Tuning a helical minibinder against the phosphocarrier protein HPr

The surface that the binder covers on its target is a largely greasy patch, built from two helices and the loops beside them, with polar and positively charged groups around its edge. The target is the phosphocarrier protein HPr from Collinsella, and the binder is an 82-residue helical minibinder. The structures are computed, and every effect described here rests on how a structure prediction model scores the interface; nothing has been measured.

Target sequence: MYSKTTTIVNASGLHARPAAVFAKQAGAYESKVTIRNITKASSALDATSMLSIMMLAAKQGDEVEIAAEGADEEKAVDELVQLLEDGCGE

Starting binder sequence: SSEEYREAYREMAKFIKRKIRDKELKREVIKALKKNIGDKKALKQLIEFIKENYGELFEDPTDEEADRRILDRFERFLDREQ

Backbone model:
Amino acid sequence: MYSKTTTIVNASGLHARPAAVFAKQAGAYESKVTIRNITKASSALDATSMLSIMMLAAKQGDEVEIAAEGADEEKAVDELVQLLEDGCGE
Amino acid sequence: SSEEYREAYREMAKFIKRKIRDKELKREVIKALKKNIGDKKALKQLIEFIKENYGELFEDPTDEEADRRILDRFERFLDREQ
């Protein structure tokens, strides 16, 4: 298992469009990927589900943890953290 | 019944495919519906989030009231016991 934390940069947080972008990319890995909102003390949720990502209620400045378990776990976490730091295309 | 549920799910999926034009948003919403088939509570939460994000998800708001009634109908179906 491999994990990293990062800070949400999107001015409106992980609303529907960035949530969809993130979920799409998270679904492209072999590993099981989860995300949780550390700032709001959420449980770890399925990162490949747009519903789960929106349920995080992650706002700009919140700290989130991306975790993955599988053959490509390090690639998955590193790339998804970068996607979040890039603002999921916003 | 199980078949009634599958039919309601298919009709909601068809509605989403028709109304959401952005291919990525459509695909991710459909994926969320599929991943939560059989979990009525999660599907209800998904419908609530769709309603909360209507303007972002549905590009043509011409029939917003009718769209919301369709979403409400599915939500009420999820609340019923079979």

On the target, His15, Ala16, Arg17, Ala20 and Lys24 form one side of the site, and Thr48, Met50, Leu51, Met54 and Met55 the other. His15 is the residue that HPr uses to carry phosphate. The binder meets this surface with its second and third helices. From helix 2, Glu24 pairs with the target's Lys24, Leu25 lies against Arg17, and Glu28 and Val29 reach Met50. From helix 3, Leu46 and Phe49 cover the Leu51 and Met54 region, while Asn53, Glu56 and Leu57 sit by Ala16. In the loop before helix 2, Asp22 forms a salt bridge with Arg17. This starting design is the first incumbent.

1. There is reason to expect that Asp22→Glu/Leu25→Lys/Gln45→Tyr makes binding to the target weaker. In the incumbent, the binder's Asp22 pairs with the target's Arg17, Leu25 packs against that same arginine, and Gln45 in helix 3 only grazes Leu51 and Met55. The variant has no reliably predicted pose, so its new contacts can't be read. Placing Lys25 near Arg17 sets two positive charges close together, a plausible cost, but the three replacements can't be separated. The incumbent stays.

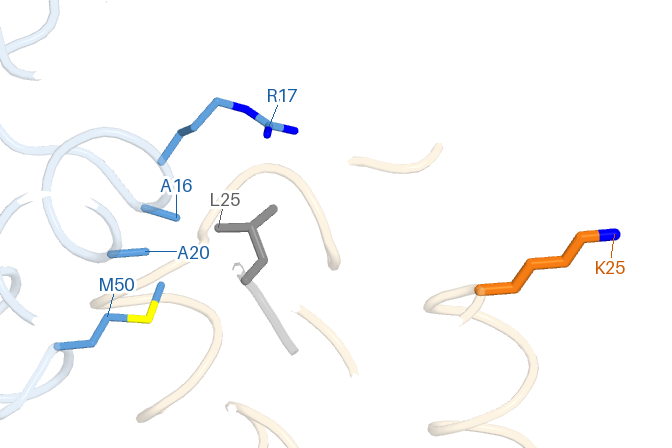
Leu25→Lys laid onto the earlier design's pose, near the target's Ala16, Arg17, Ala20 and Met50, with the old side chain gray, the new one orange and the target's residues blue. These views use one predicted model apiece and draw its polar contacts as dashes; the description keeps to bonds found in a majority of the models.

2. If I had to sum up Glu28→Phe in a word, it'd be worse, at least as predicted. Glu28 sits in the middle of helix 2, where it packs against the target's Ala20, Lys24 and Met50. With phenylalanine the model doesn't settle on a pose it trusts. The replacement removes a negative charge close to the target's Lys24 and adds a bulky ring, and either change could plausibly hurt. The incumbent is kept.

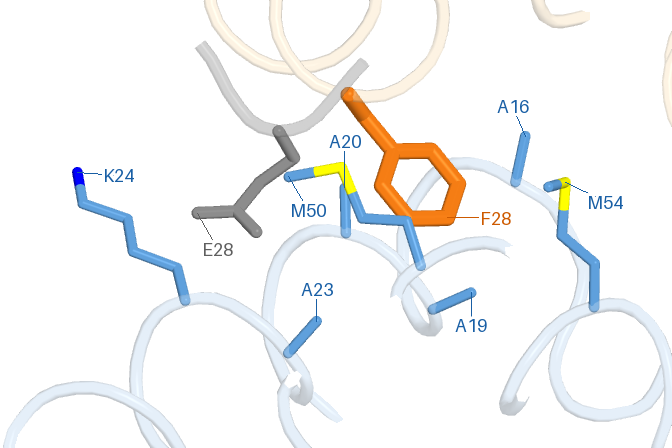
Glu28→Phe, near the target's Ala16, Ala19, Ala20, Ala23, Lys24, Met50 and Met54.

3. With Leu25→Glu in place, predicted binding falls. Leu25, in helix 2, packs against the target's Arg17. A glutamate here has the opposite charge to that arginine, so a favorable pairing is conceivable, yet the variant's pose is too uncertain to show one. The likelier lesson is that the leucine's nonpolar surface is worth more here than an added charge. The starting design remains the incumbent.

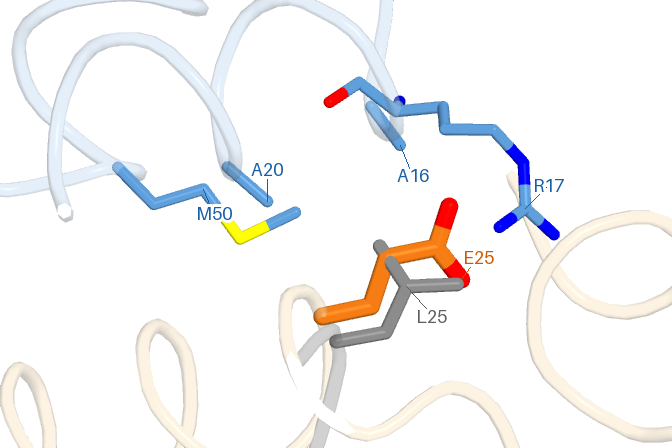
Leu25→Glu laid onto the earlier design's pose, near the target's Ala16, Arg17, Ala20 and Met50.

4. On the matter of Glu56→Leu, binding suffers in the prediction. Glu56, in helix 3, hydrogen-bonds to the target's His15 and to the backbone of Arg17, and it packs against His15 and Ala16. The replacement's own contacts can't be given with confidence. Leucine has no polar group in its side chain, so it can't make those hydrogen bonds, which probably accounts for at least part of the loss. The incumbent doesn't change.

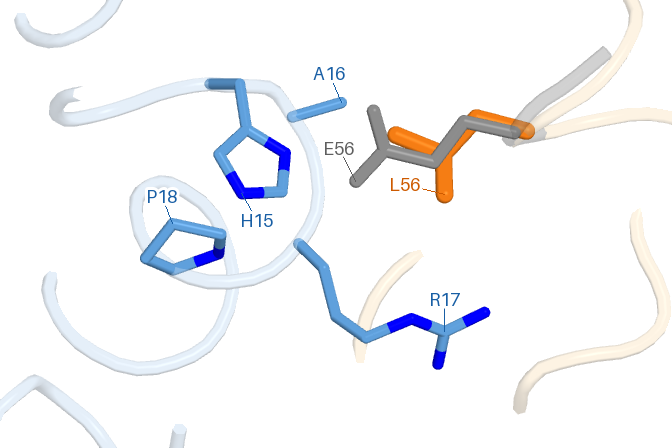
Glu56→Leu laid onto the earlier design's pose, near the target's His15, Ala16, Arg17 and Pro18.

5. If Glu24→Arg were made, binding of this binder to the target would probably be improved. Glu24, in helix 2, has a salt bridge with the target's Lys24; Arg24 gives that up and makes only slight contact with Ala23, Lys24 and Thr48. Charge alone would argue against the swap, so the explanation probably lies in the shift of the whole pose. Leu25 now packs on the target's Leu51 instead of Arg17, and Glu28 packs on and hydrogen-bonds to Ser49. The salt bridge from Asp22 to Arg17 is lost, but the binder's Arg27 no longer crowds the target's Lys24. This design becomes the incumbent.

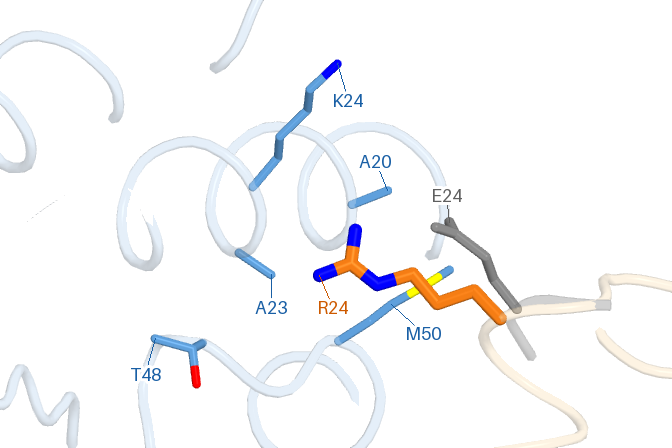
Glu24→Arg, with the old binder laid onto the new pose, near the target's Ala20, Ala23, Lys24, Thr48 and Met50.

6. There is reason to expect that Glu28→Gln makes binding to the target weaker. In the shifted pose, Glu28 hydrogen-bonds to the target's Ser49 and to the backbone of Met50 and Leu51, and it packs against all three residues. Glutamine is almost the same size and still polar, but it has no charge, and the model finds no dependable pose for it. The negative charge itself therefore seems to matter. The Arg24 design stays the incumbent.

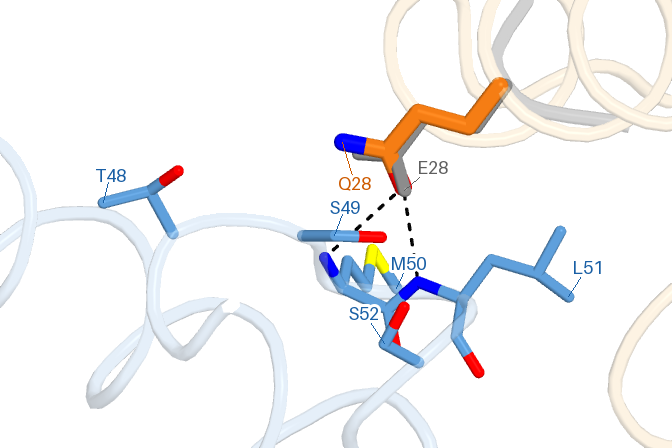
Glu28→Gln, near the target's Thr48, Ser49, Met50, Leu51 and Ser52.

7. If I had to sum up Arg24→Trp/Val29→Ile/Glu56→Ile in a word, it'd be worse, and by a large predicted margin. In the incumbent, Arg24 lies at the edge of the site near the target's Ala23, Lys24 and Thr48, Val29 packs on Leu51, and Glu56 packs on His15 and Ala16 while hydrogen-bonding to the backbone of Ala16. None of the three new side chains can be placed with confidence. Isoleucine at 56 can't replace the glutamate's hydrogen bond, but the blame can't be divided among three changes. The incumbent is retained.

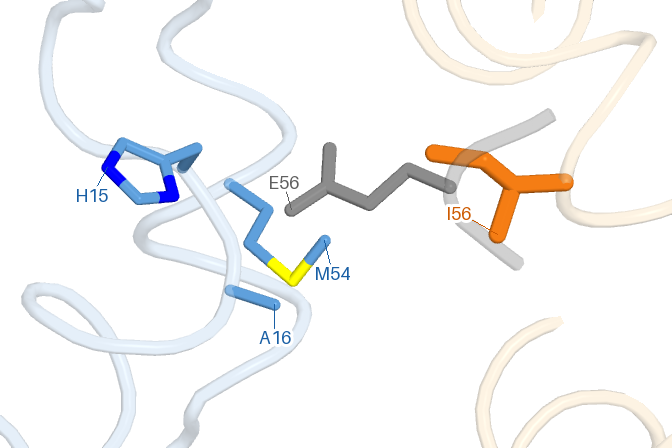
Glu56→Ile, near the target's His15, Ala16 and Met54.

8. With Val29→Lys/Leu46→Tyr/Phe49→Trp in place, predicted binding falls a long way. All three positions face the greasy part of the target: Val29 and Leu46 pack on Leu51, and Phe49 on Leu51, Met54 and Met55. The variant's pose is unreliable, so no new contacts can be described. A charged lysine suits such a nonpolar surface poorly, though the two larger aromatic side chains may be just as much at fault. The incumbent stands.

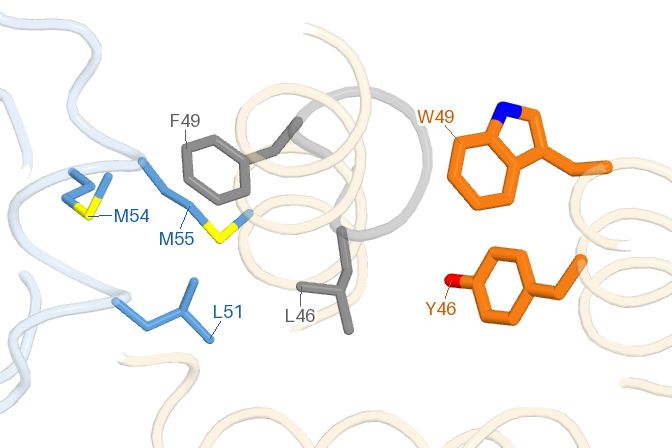
Leu46→Tyr and Phe49→Trp laid onto the earlier design's pose, near the target's Leu51, Met54 and Met55.

9. On the matter of Asp22→Glu, binding suffers badly in the prediction. Asp22 is in the loop before helix 2 and, since the pose shifted, has only a marginal contact with the target's Met50. Glutamate keeps the charge and is slightly longer, and its pose can't be trusted. So small a contact doesn't explain so large a drop, and the cause stays open. The design is not carried forward.

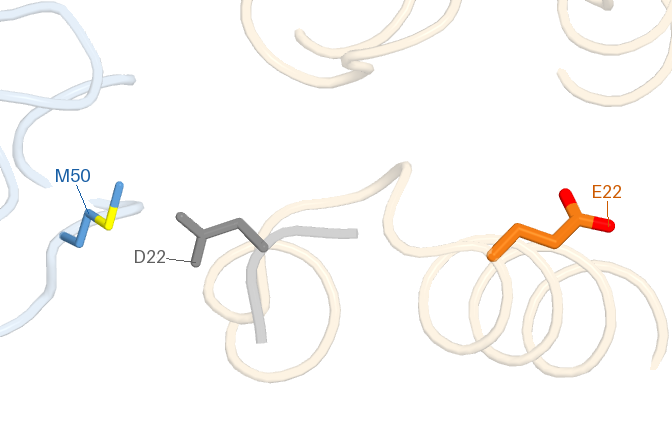
Asp22→Glu laid onto the earlier design's pose, near the target's Met50.

10. If Phe49→Val were made, binding of this binder to the target would probably be much improved. Phe49, in helix 3, packs on the target's Leu51, Met54 and Met55; the smaller Val49 keeps the two methionines and gives up Leu51. Around it, Leu46 gains packing on Met55, and Asn53 packs on Ala16 and hydrogen-bonds to its backbone. Two other hydrogen bonds disappear, from Glu28 to the backbone of Met50 and from Glu56 to the backbone of Ala16. Less bulk at 49 probably lets its neighbors sit better. This is the new incumbent.

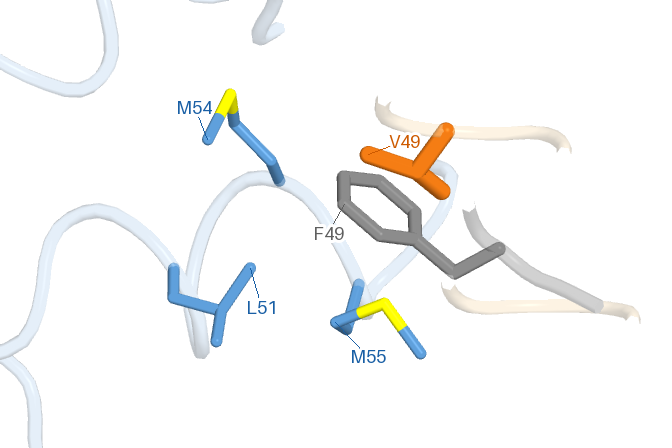
Phe49→Val, near the target's Leu51, Met54 and Met55.

11. There is reason to expect that Val29→Ile makes binding to the target stronger. Residue 29, in helix 2, packs on the target's Leu51 both before and after. Isoleucine is slightly larger and just as nonpolar, so it may simply cover that leucine better. Nearby, Arg24 gains a hydrogen bond to Thr48, while Glu28 loses one to the backbone of Leu51. The Ile29 design takes over as the incumbent.

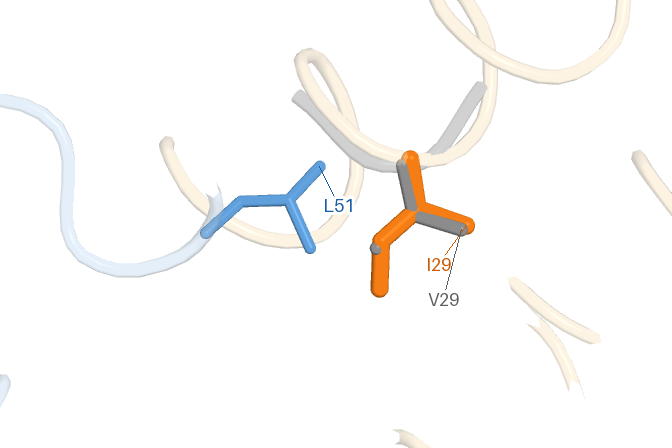
Val29→Ile, near the target's Leu51.

12. If I had to sum up Glu28→Ala in a word, it'd be worse, again as a prediction. Glu28 hydrogen-bonds to the target's Ser49 and packs on Ser49 and Leu51; Ala28 keeps only the packing on Leu51. The binder's Arg24 also loses its hydrogen bonds to Thr48, both to the side chain and to the backbone. A short, nonpolar alanine can't make the glutamate's polar contact, which is the probable reason for the loss. The incumbent is unchanged.

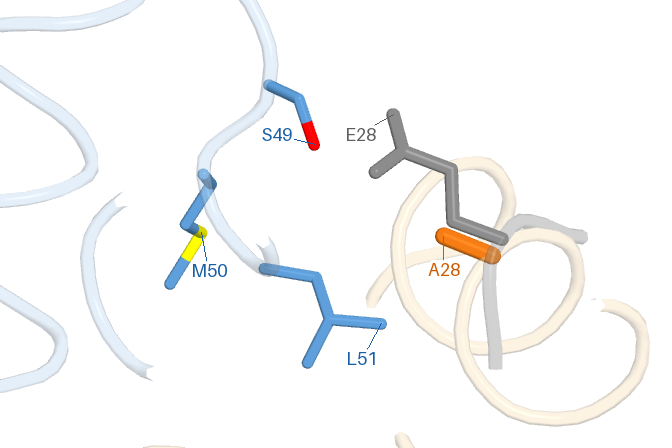
Glu28→Ala, near the target's Ser49, Met50 and Leu51.

13. With Lys26→Arg/Ala32→Phe/Glu48→Arg in place, predicted binding rises. Positions 26 and 48 have no lasting contact with the target before or after. Ala32, in helix 2, only brushes the target's Leu51, whereas Phe32 packs on both Leu51 and Met55. Glu28 regains its hydrogen bond to the backbone of Leu51, and Arg24 loses the one to the side chain of Thr48. The large nonpolar ring at 32 is the likeliest contributor, but the three replacements weren't tested apart. All three are carried forward in the new incumbent.

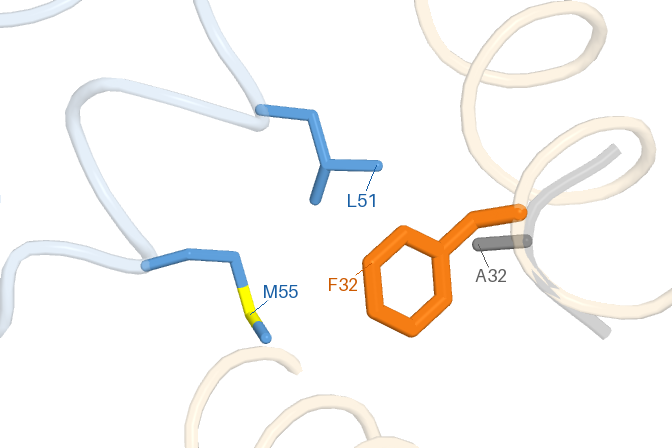
Ala32→Phe, near the target's Leu51 and Met55.

14. On the matter of Leu46→Val, binding suffers in the prediction. Leu46, in helix 3, packs on the target's Leu51 and Met55, and the shorter Val46 holds only Met55. Glu28 picks up a hydrogen bond to the backbone of Met50, which evidently doesn't compensate. The lost nonpolar contact with Leu51 is the probable reason. Leucine remains at 46, and the incumbent stays.

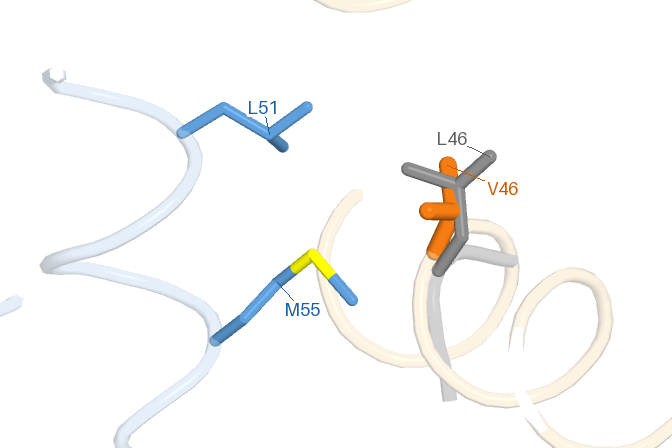
Leu46→Val, near the target's Leu51 and Met55.

15. If Gln45→Lys were made, binding of this binder to the target would probably be untouched. Gln45, in helix 3, packs on the target's Met55. Lys45 does the same and adds a hydrogen bond to that residue's backbone. The extra bond brings no visible gain, perhaps because lysine pays for it by giving up some of its contact with water. With nothing to choose between them, the incumbent keeps its glutamine.

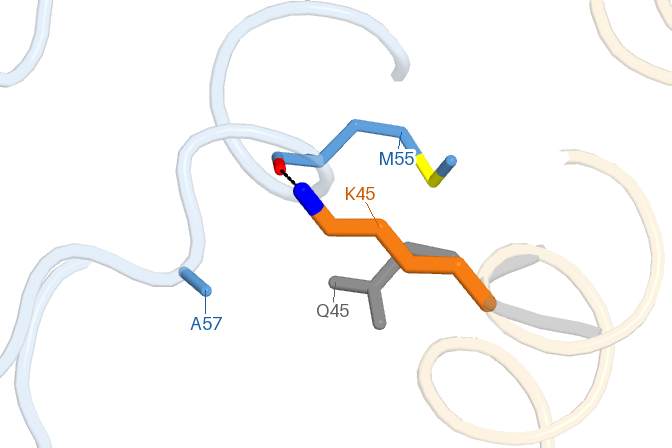
Gln45→Lys, near the target's Met55 and Ala57.

16. There is reason to expect that Leu57→Met makes binding to the target weaker. Leu57, towards the end of helix 3, makes only light contact with the target's Ala16 and Met50. Met57 packs on Met54 instead, which looks on paper like a fair exchange. Both side chains are nonpolar and similar in size, and the contacts don't explain the loss. The incumbent holds.

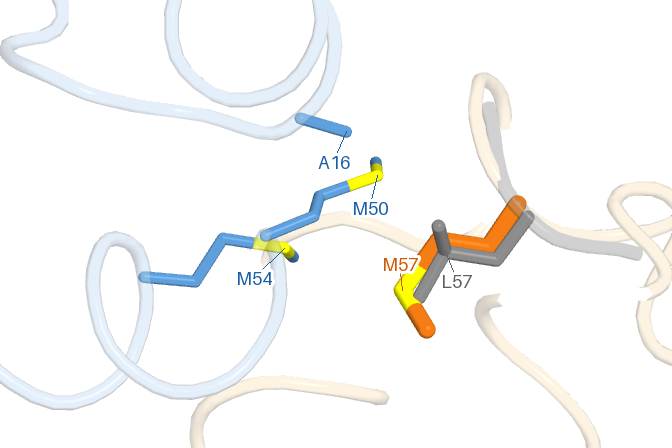
Leu57→Met, near the target's Ala16, Met50 and Met54.

17. If I had to sum up Asn53→Arg in a word, it'd be worse, with a large predicted drop. Asn53, in helix 3, packs on the target's Ala16 and hydrogen-bonds to its backbone. Arg53 reaches elsewhere, packing on His15 and hydrogen-bonding to the backbone of Ser12, but it also comes close to Lys59. That meeting of positive charges probably contributes. New contacts from Glu28, Glu56 and Leu57 to Met50, Ala16 and Met54 don't make up the difference. The incumbent keeps Asn53.

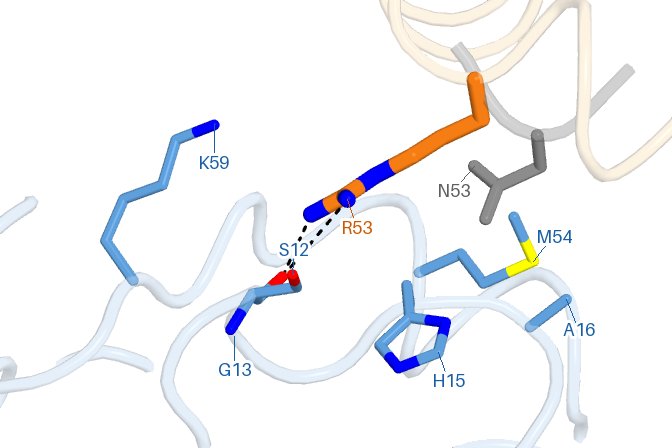
Asn53→Arg, near the target's Ser12, Gly13, His15, Ala16, Met54 and Lys59.

18. With Glu4→Ala in place, predicted binding stays level. Residue 4 is in helix 1, away from the interface, and neither side chain has a steady contact with the target. Removing a charge there probably matters little because the target isn't near enough to feel it. The incumbent is left as it is.

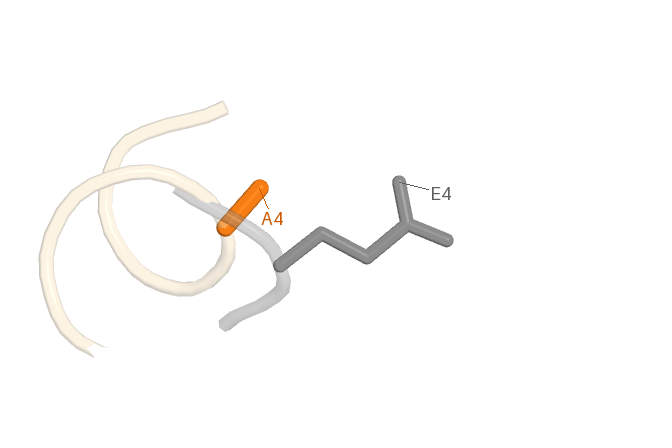
Glu4→Ala, with no target residue close enough to be drawn.

19. On the matter of Leu57→Phe, binding suffers heavily in the prediction. Phe57 packs on the target's Ala16 and Met54, more firmly than Leu57 touches Ala16 and Met50. The price appears in helix 2, where Leu25 loses its packing on Met50, Leu51 and Met54. The larger ring probably disturbs the fit between binder and target. The incumbent is unchanged.

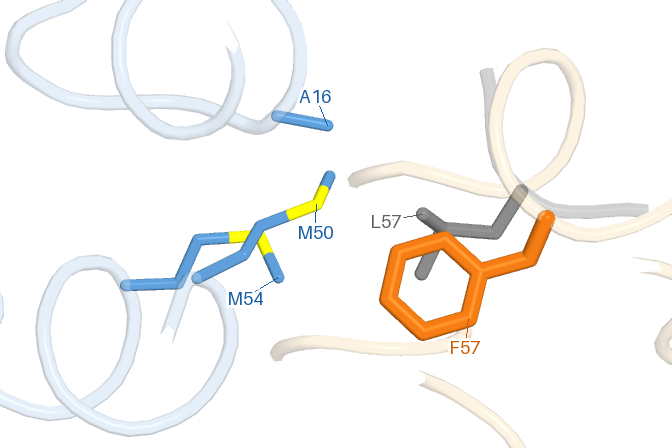
Leu57→Phe, near the target's Ala16, Met50 and Met54.

The best design overall is therefore the one carrying Glu24→Arg, Lys26→Arg, Val29→Ile, Ala32→Phe, Glu48→Arg and Phe49→Val, and it is predicted to bind far better than the start.

Final binder sequence: SSEEYREAYREMAKFIKRKIRDKRLRREIIKFLKKNIGDKKALKQLIRVIKENYGELFEDPTDEEADRRILDRFERFLDREQ

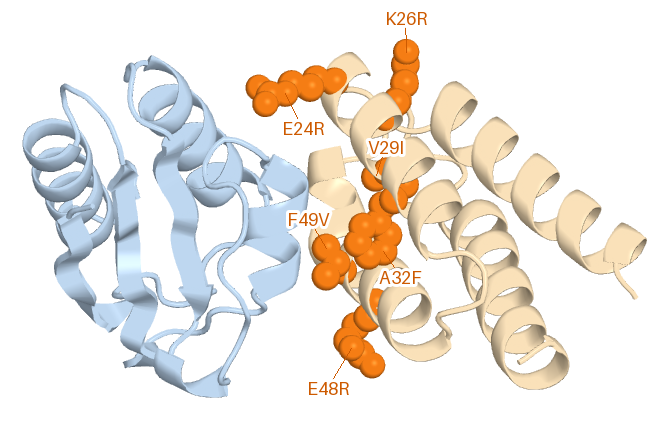
The whole final complex, with the target pale blue, the binder pale orange and the side chains that differ from the start shown as orange spheres.

What this target wants, as far as the predictions show, is a nonpolar core matched to Leu51, Met54 and Met55, with a few well-placed polar contacts around it. In the core, they favor leucine at 25 and 46, isoleucine at 29 and valine at 49. Phenylalanine at 32 looks useful, though it arrived with two other changes. Size has to suit each place: less bulk helps at 49, while trimming 46 hurts. Charge at 25 is disfavored, although both variants there were tried before the pose shifted.

Around the core, glutamate at 28 is the clearest requirement, since phenylalanine, glutamine and alanine are each predicted to be worse. Asparagine at 53 suits the backbone of Ala16, and arginine there is strongly disfavored. Glutamate at 56 reaches His15, Ala16 and Arg17, and leucine loses out to it, though that comparison also predates the shift. Arginine at 24 is favored over glutamate and contacts the backbone of Thr48. Leucine at 57 and aspartate at 22 are best left alone, even though their contacts don't fully say why. Positions 4 and 45 tolerate the single replacements tried there.

The predictions advise against putting positive charge near Lys59, removing the negative charge at 28, or adding a bulky ring at 57.